# Side-chain replacements in a minibinder against a TIGR02453 family protein

The starting design is a 91-residue minibinder that sets three helices against a TIGR02453 family protein from Bacteroidota.

Target: MFDSTRLKMEKVIAFLSALKENNNRSWFEANKDWYLESRHEFMQLTGEIIKQIALFDPSIGLLTAKDCVFRIYRDVRFSHDKSPYKTNMGAYLSRGDKKSRYAGYYLHLEPDASMAAGGKWMPQANELKLIRLEIFNYPAEFISILNNIEFRKRFTLQVNEKLKKSPLNFPAEFEHVELIKYKSYTVSLSIPDEITLKDELISTVVEAFRAMSPFINFLNRALDEI

Starting binder: DRLRRFLRLFRRLRRRLYRLLRRASRYMDPADQQQAFWQLLALQQYTGTNESDIDRTFKDYMELYEFLADFLRDADDDDDDDDDRRRRRRR

This is the structural model for those sequences.
Amino acid sequence: MFDSTRLKMEKVIAFLSALKENNNRSWFEANKDWYLESRHEFMQLTGEIIKQIALFDPSIGLLTAKDCVFRIYRDVRFSHDKSPYKTNMGAYLSRGDKKSRYAGYYLHLEPDASMAAGGKWMPQANELKLIRLEIFNYPAEFISILNNIEFRKRFTLQVNEKLKKSPLNFPAEFEHVELIKYKSYTVSLSIPDEITLKDELISTVVEAFRAMSPFINFLNRALDEI
Amino acid sequence: DRLRRFLRLFRRLRRRLYRLLRRASRYMDPADQQQAFWQLLALQQYTGTNESDIDRTFKDYMELYEFLADFLRDADDDDDDDDDRRRRRRR
């Protein structure tokens, strides 16, 4: 009898690797049972991670894995026989569901590209203004979060696009103006494939999410003003 | 060296992909928008030092680029072609 409580993602990674090489509808339908079992294992992992995050972030506690896991299908309405399936399995954990406007935790399993990430992705203008105002009003708190040893050893704020000048209605001479120039507030930690195949995957992910939770809470405090 | 030069290239490509995602997002289901963003961040997880790892990463970047570009190309086919030209001139 196999110990099903050991959540190794070998089957998930193997399925996604094969899908990457065979991303078409005919192959996917022929391998549907492999997909369904792999998805089931990912949902079991997600459910266990939800339980453990709830111990330090109770706002996550009412989520189910189904609320959080993204579908495998790409939106191909505008595609011309392009790859119809995502080559990853992902889950977003926040207050609400994966459409939540709150900052949250993201788990990504993909061959060579697995990660534990989080924050507020692509905030709308009003959301971004609130986050910048919170940093402007409480810069020492934000800096302390970023400088915490467990946070700093795992994360740096991701840069996808930044303003060149101080945001509108913020003084250019603000000592920490560089912290309010981001257009998204996110962090990530790479998960090597060998970790995804071991029993330590859950603890690796949960400790990353624990380390980022003060950052998530800071962002969500700002977003509560909506 | 060659790895550092490729990493700088990938950072520039990532910024272009982010801007492309922002433009394409109007035509995407919100859940797909979100996961495309996270997929863009996941592409930063390149850790290899050999040529095949670099090529694999570049292939993944170009696949995401082409996927997002298809949204904009097909959406432009649905829109009046002249609107974008008039707006650019009036700026």

Helix 2 of the binder makes most of the contact, laying F37 and W38 against a largely nonpolar surface that includes the target's Y92, Y106, M115 and W121. Helix 1 flanks it near target M122 and E161, while helix 3 reaches the target loop carrying R74 and F78. All structures and outcomes here come from computer prediction, and none is an experimental measurement.

## 1. F37H and L40R

With F37H and L40R together, predicted affinity is far lower than for the starting design. Binder F37 originally rests against target W121, M122, S184 and T186, while L40 only grazes target N160. The variant cannot be placed reliably, so its contacts are unknown. Putting a polar ring into that greasy patch is a plausible cost, but the arginine may also contribute.

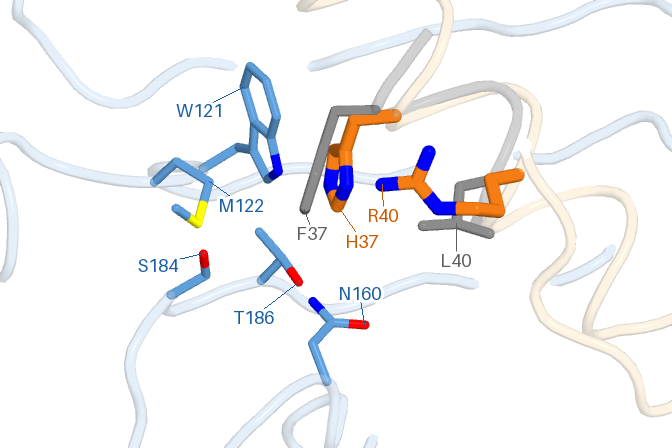
F37H and L40R near target W121, M122, N160, S184 and T186, with old side chains in gray, new ones in orange and target residues in blue. Only one of the repeated predictions is pictured each time, with dashes for its possible hydrogen bonds; only those that persist from model to model count as bonds in the text.

## 2. Q33M

Q33M improves predicted binding and becomes the best design so far. The glutamine, in helix 2, lies against target W121, yet the methionine makes only light contact there. Elsewhere, binder L41 gains contact with target S188 and Q45 hydrogen-bonds to target Q158, while helix 1 loses some interactions. A nonpolar side chain may suit the tryptophan's surroundings, but the local contacts do not explain the gain.

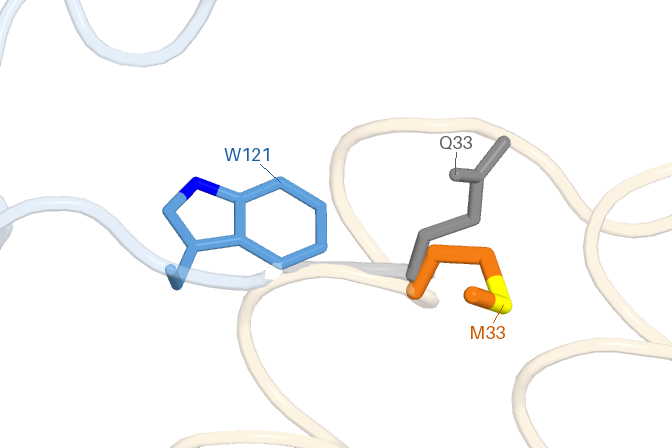
Q33M beside target W121.

## 3. Y27F and Y46K

Adding Y27F and Y46K gives higher predicted affinity, and both are carried forward with Q33M. Binder position 27, in helix 1, hydrogen-bonds to target R77 through its backbone, so removing the hydroxyl leaves that bond intact. In the loop after helix 2, K46 keeps the tyrosine's contact with target D112 and adds A113. Its positive charge may suit the aspartate, although target K20 is also close. Neither replacement can be credited separately.

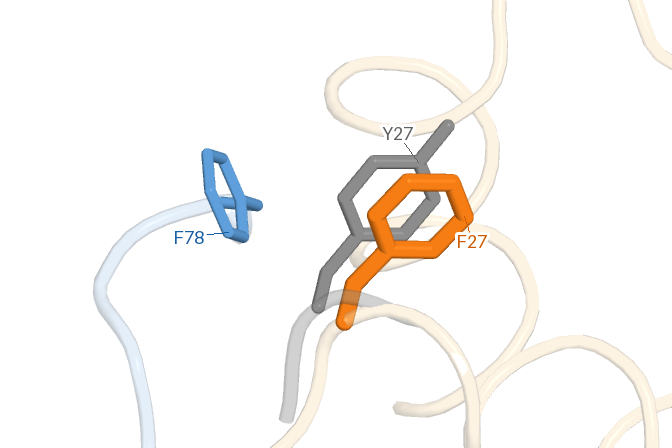
Y27F with target F78.

## 4. L41F and R90L

The L41F and R90L variant leaves predicted binding essentially unchanged and is not kept. In helix 2, L41 touches target M115, Q158 and S188, and the phenylalanine extends this to A117, T186 and V187. Binder position 90, in the tail, has no lasting target contact either way. The wider footprint brings no net benefit, perhaps because it is offset by losses such as binder F37's contact with target S184.

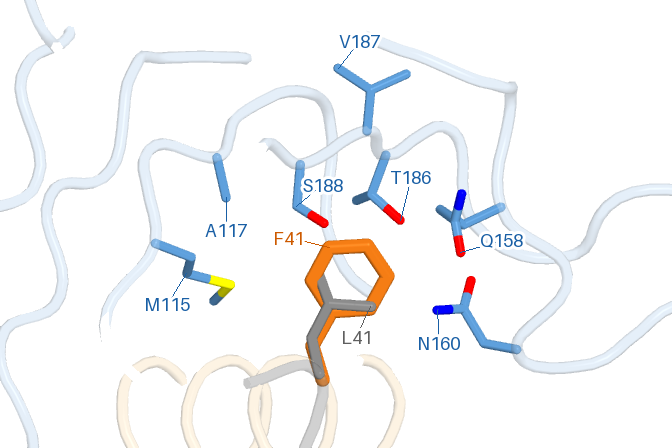
L41F among target M115, A117, Q158, N160, T186, V187 and S188.

## 5. Q39F

By the score, Q39F is inferior to the best design so far. Binder Q39 sits loosely beside a polar cluster of target R74, T87, N88, H108 and E110. Phenylalanine settles against H108 and E110, but binder M28, D29 and D32 lose interactions with target D75. The ring may be a poor match for such polar surroundings.

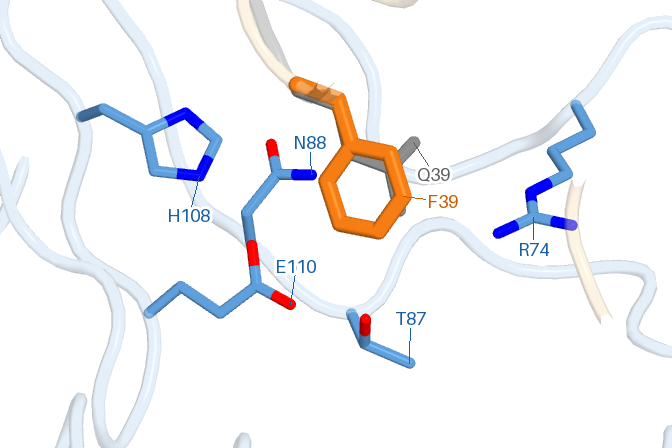
Q39F near target R74, T87, N88, H108 and E110.

## 6. L40F and R90L

Predicted affinity is much lower with L40F and R90L. Binder L40 has no persistent target contact in the best design so far, whereas F40 lies against target N160. Binder Y18 loses its hydrogen bond to that asparagine and bonds to target S184 instead, suggesting that the ring displaces it. Position 90 again makes no lasting contact, so L40F is the likelier cause, though it is not tested alone.

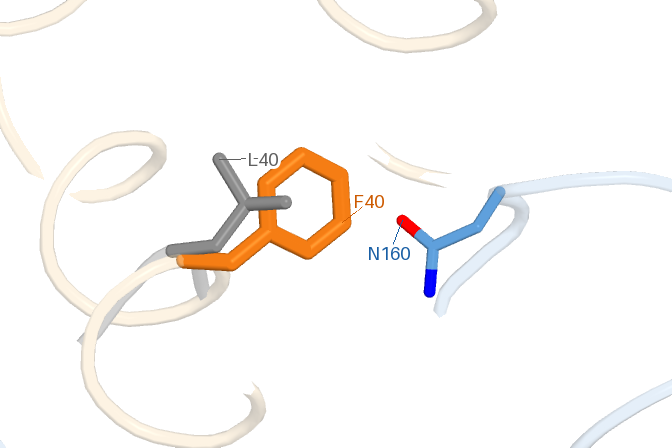
L40F beside target N160.

## 7. Q39E and L41F

Combining Q39E with L41F reduces predicted binding. The new contacts look attractive: E39 forms a salt bridge with target R74 and a hydrogen bond with N88, and F41 adds target A117, W121 and T186. However, helix 1 loses the bridge from its R22 to target E161 and the backbone bond from its F27 to target R77. Local gains may be coming at the expense of the overall fit.

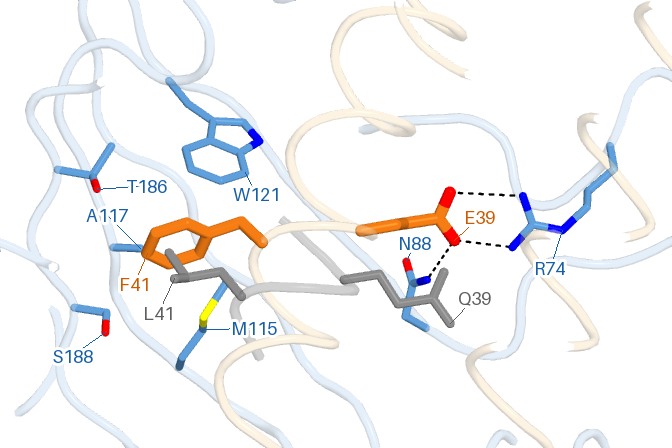
L41F and Q39E with target R74, N88, M115, A117, W121, T186 and S188.

## 8. P30Q

P30Q makes no appreciable difference to predicted affinity and is not adopted. Early in helix 2, proline and glutamine alike only brush target W121, so this position seems to contribute little directly.

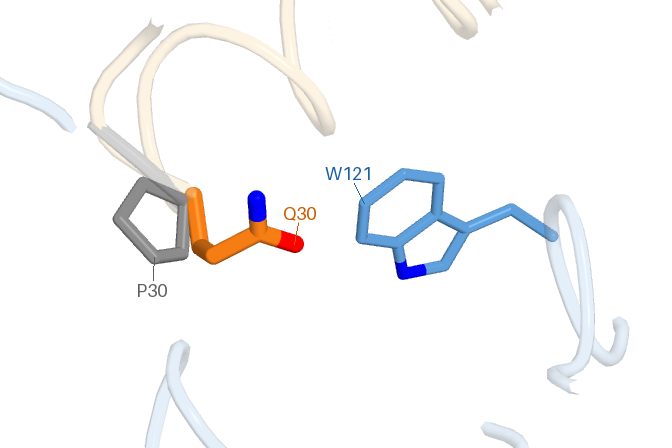
P30Q near target W121.

## 9. R22F and F67P

The pair R22F and F67P is far inferior by the score. Binder F22 keeps contact with target M122 but cannot make the arginine's salt bridge to E161. Binder position 67 leaves target R74 and instead meets F78, S79 and H80. Proline lacks a backbone amide hydrogen and may distort helix 3, so either replacement could be costly.

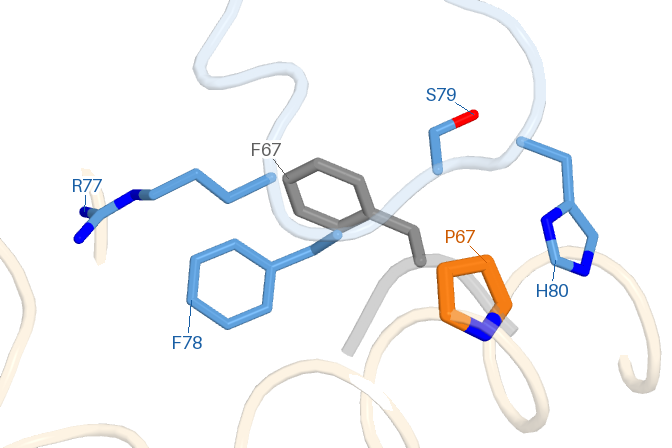
F67P with target R77, F78, S79 and H80, the old binder superimposed on the new pose.

## 10. L41F

On its own, L41F gives lower predicted affinity. The ring again adds target A117, T186 and V187 to the leucine's contacts, but the salt bridge from binder R56 to target D112 disappears, as do contacts with target D75 and F78. The extra bulk may shift how the binder sits. Variant 4 comes out level with the same phenylalanine, so the penalty is not consistent, but no variant containing it shows a gain.

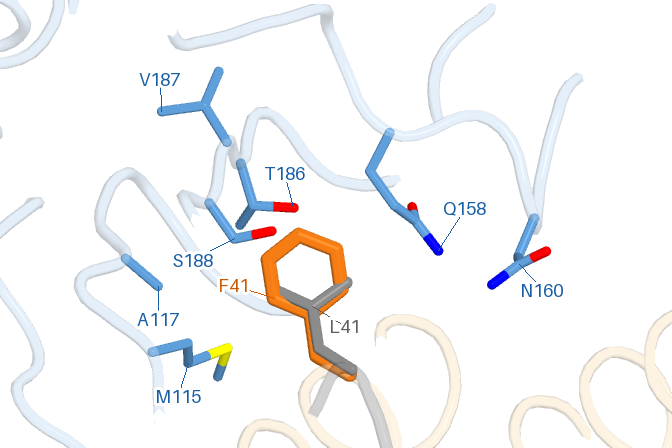
L41F surrounded by target M115, A117, Q158, N160, T186, V187 and S188.

## 11. E63P and F67E

Predicted binding is sharply reduced by E63P and F67E, both in helix 3. P63 gives up the glutamate's salt bridge to target R74 and hydrogen bond to S83. E67 supplies a new bridge to R74, but in place of the phenylalanine's packing against it. The proline may also disrupt the helix, and these effects cannot be separated.

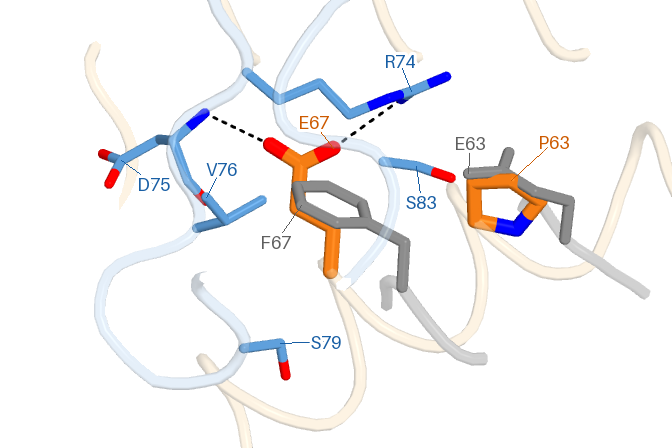
F67E and E63P near target R74, D75, V76, S79 and S83.

## 12. Q39D and E63D

Q39D with E63D yields a variant that is inferior by the score. Binder D39 gains a hydrogen bond to target N88. D63 keeps the glutamate's charge but loses the bridge to target R74 and only skims S83, probably because it is a methylene shorter. Several interactions with target D75 also vanish, so lost reach may be only part of the explanation.

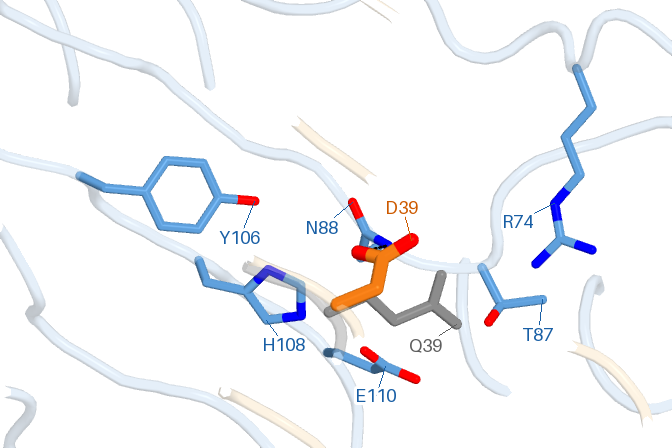
Q39D among target R74, T87, N88, Y106, H108 and E110.

## 13. Q34N

For Q34N, predicted affinity is lower. Binder Q34 lies against target F70, Y92 and W121 and hydrogen-bonds to the backbone of K98. Asparagine preserves all of this except the W121 contact, while the backbone bonds from binder F27 and D29 are lost. Glutamine's extra length appears to help it span this aromatic site.

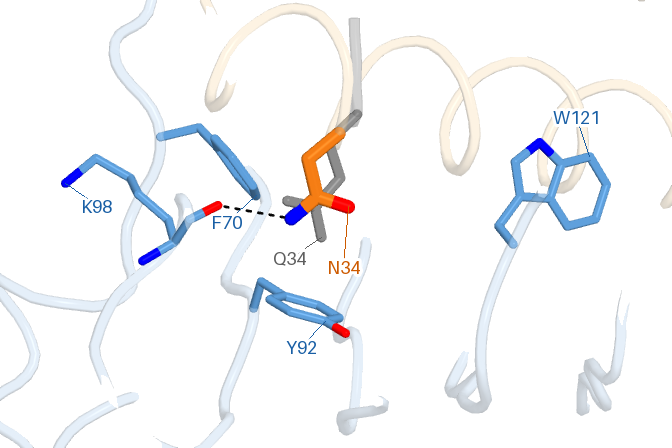
Q34N with target F70, Y92, K98 and W121.

## 14. Q34W and R73S

Introducing Q34W and R73S greatly reduces predicted binding. No trustworthy pose emerges, so new contacts cannot be assigned. Binder R73, in helix 3, has only marginal contact with target H80, whereas Q34 sits among target aromatics. Tryptophan may be too large there, though a contribution from R73S cannot be excluded.

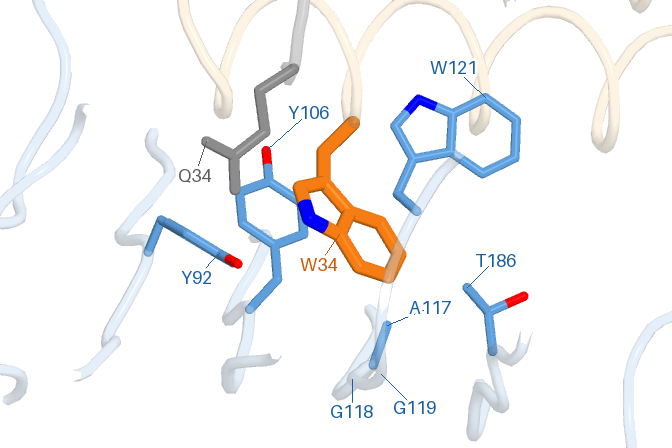
Q34W near target Y92, Y106, A117, G118, G119, W121 and T186.

## 15. Q35L and D74V

With Q35L and D74V, predicted affinity is lower. Binder Q35 hydrogen-bonds to target K86, N88 and Y106. Leucine occupies roughly the same place, touching target F70, K86 and Y106, but its side chain cannot make those bonds. Binder position 74 contacts target F78 as either aspartate or valine, which makes the lost hydrogen bonds the more likely explanation.

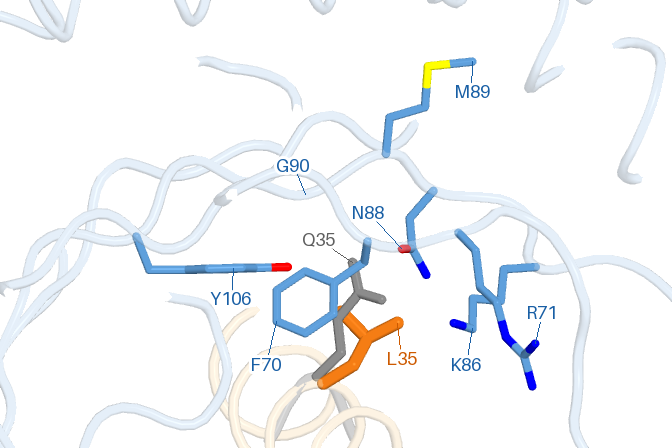
Q35L among target F70, R71, K86, N88, M89, G90 and Y106.

## The final design and what the target favors

The best design overall is variant 3, carrying Y27F, Q33M and Y46K. It is superior to the start by the score, and its interface is predicted with confidence. In this model, binder M33 rests against both W121 and M122 of the target.

Final binder: DRLRRFLRLFRRLRRRLYRLLRRASRFMDPADMQQAFWQLLALQQKTGTNESDIDRTFKDYMELYEFLADFLRDADDDDDDDDDRRRRRRR

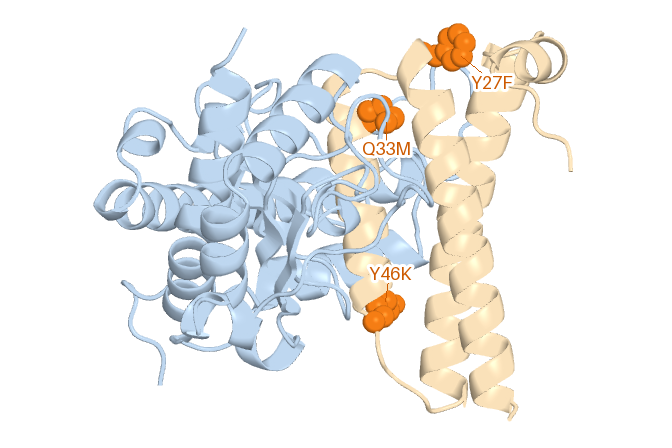
The final complex, with the target in pale blue, the binder in pale orange and side chains that differ from the start as orange spheres.

The predictions favor a helix 2 with a nonpolar core and well-fitted polar neighbors. Binder F37 and W38 cover the target surface around Y106, M115 and W121, although W38 is never varied. Methionine is preferred to glutamine at binder position 33, and leucine is large enough at 41. Glutamine suits position 34, apparently for its length, and position 35 for its hydrogen bonds.

At the edges, the predictions support keeping long charged side chains, with binder R22 reaching target E161 and E63 reaching target R74, alongside F67 against that arginine. These preferences, like that for binder F27 and K46, rest on paired replacements and are less certain.

The predictions argue against extra aromatic bulk at binder positions 34, 39, 40 and 41, acids at 39, shorter side chains at 34 and 63, and proline within helix 3, though several of these also appear only in pairs. A new local contact often comes with losses elsewhere, especially around target D75, so the whole interface deserves checking after each replacement.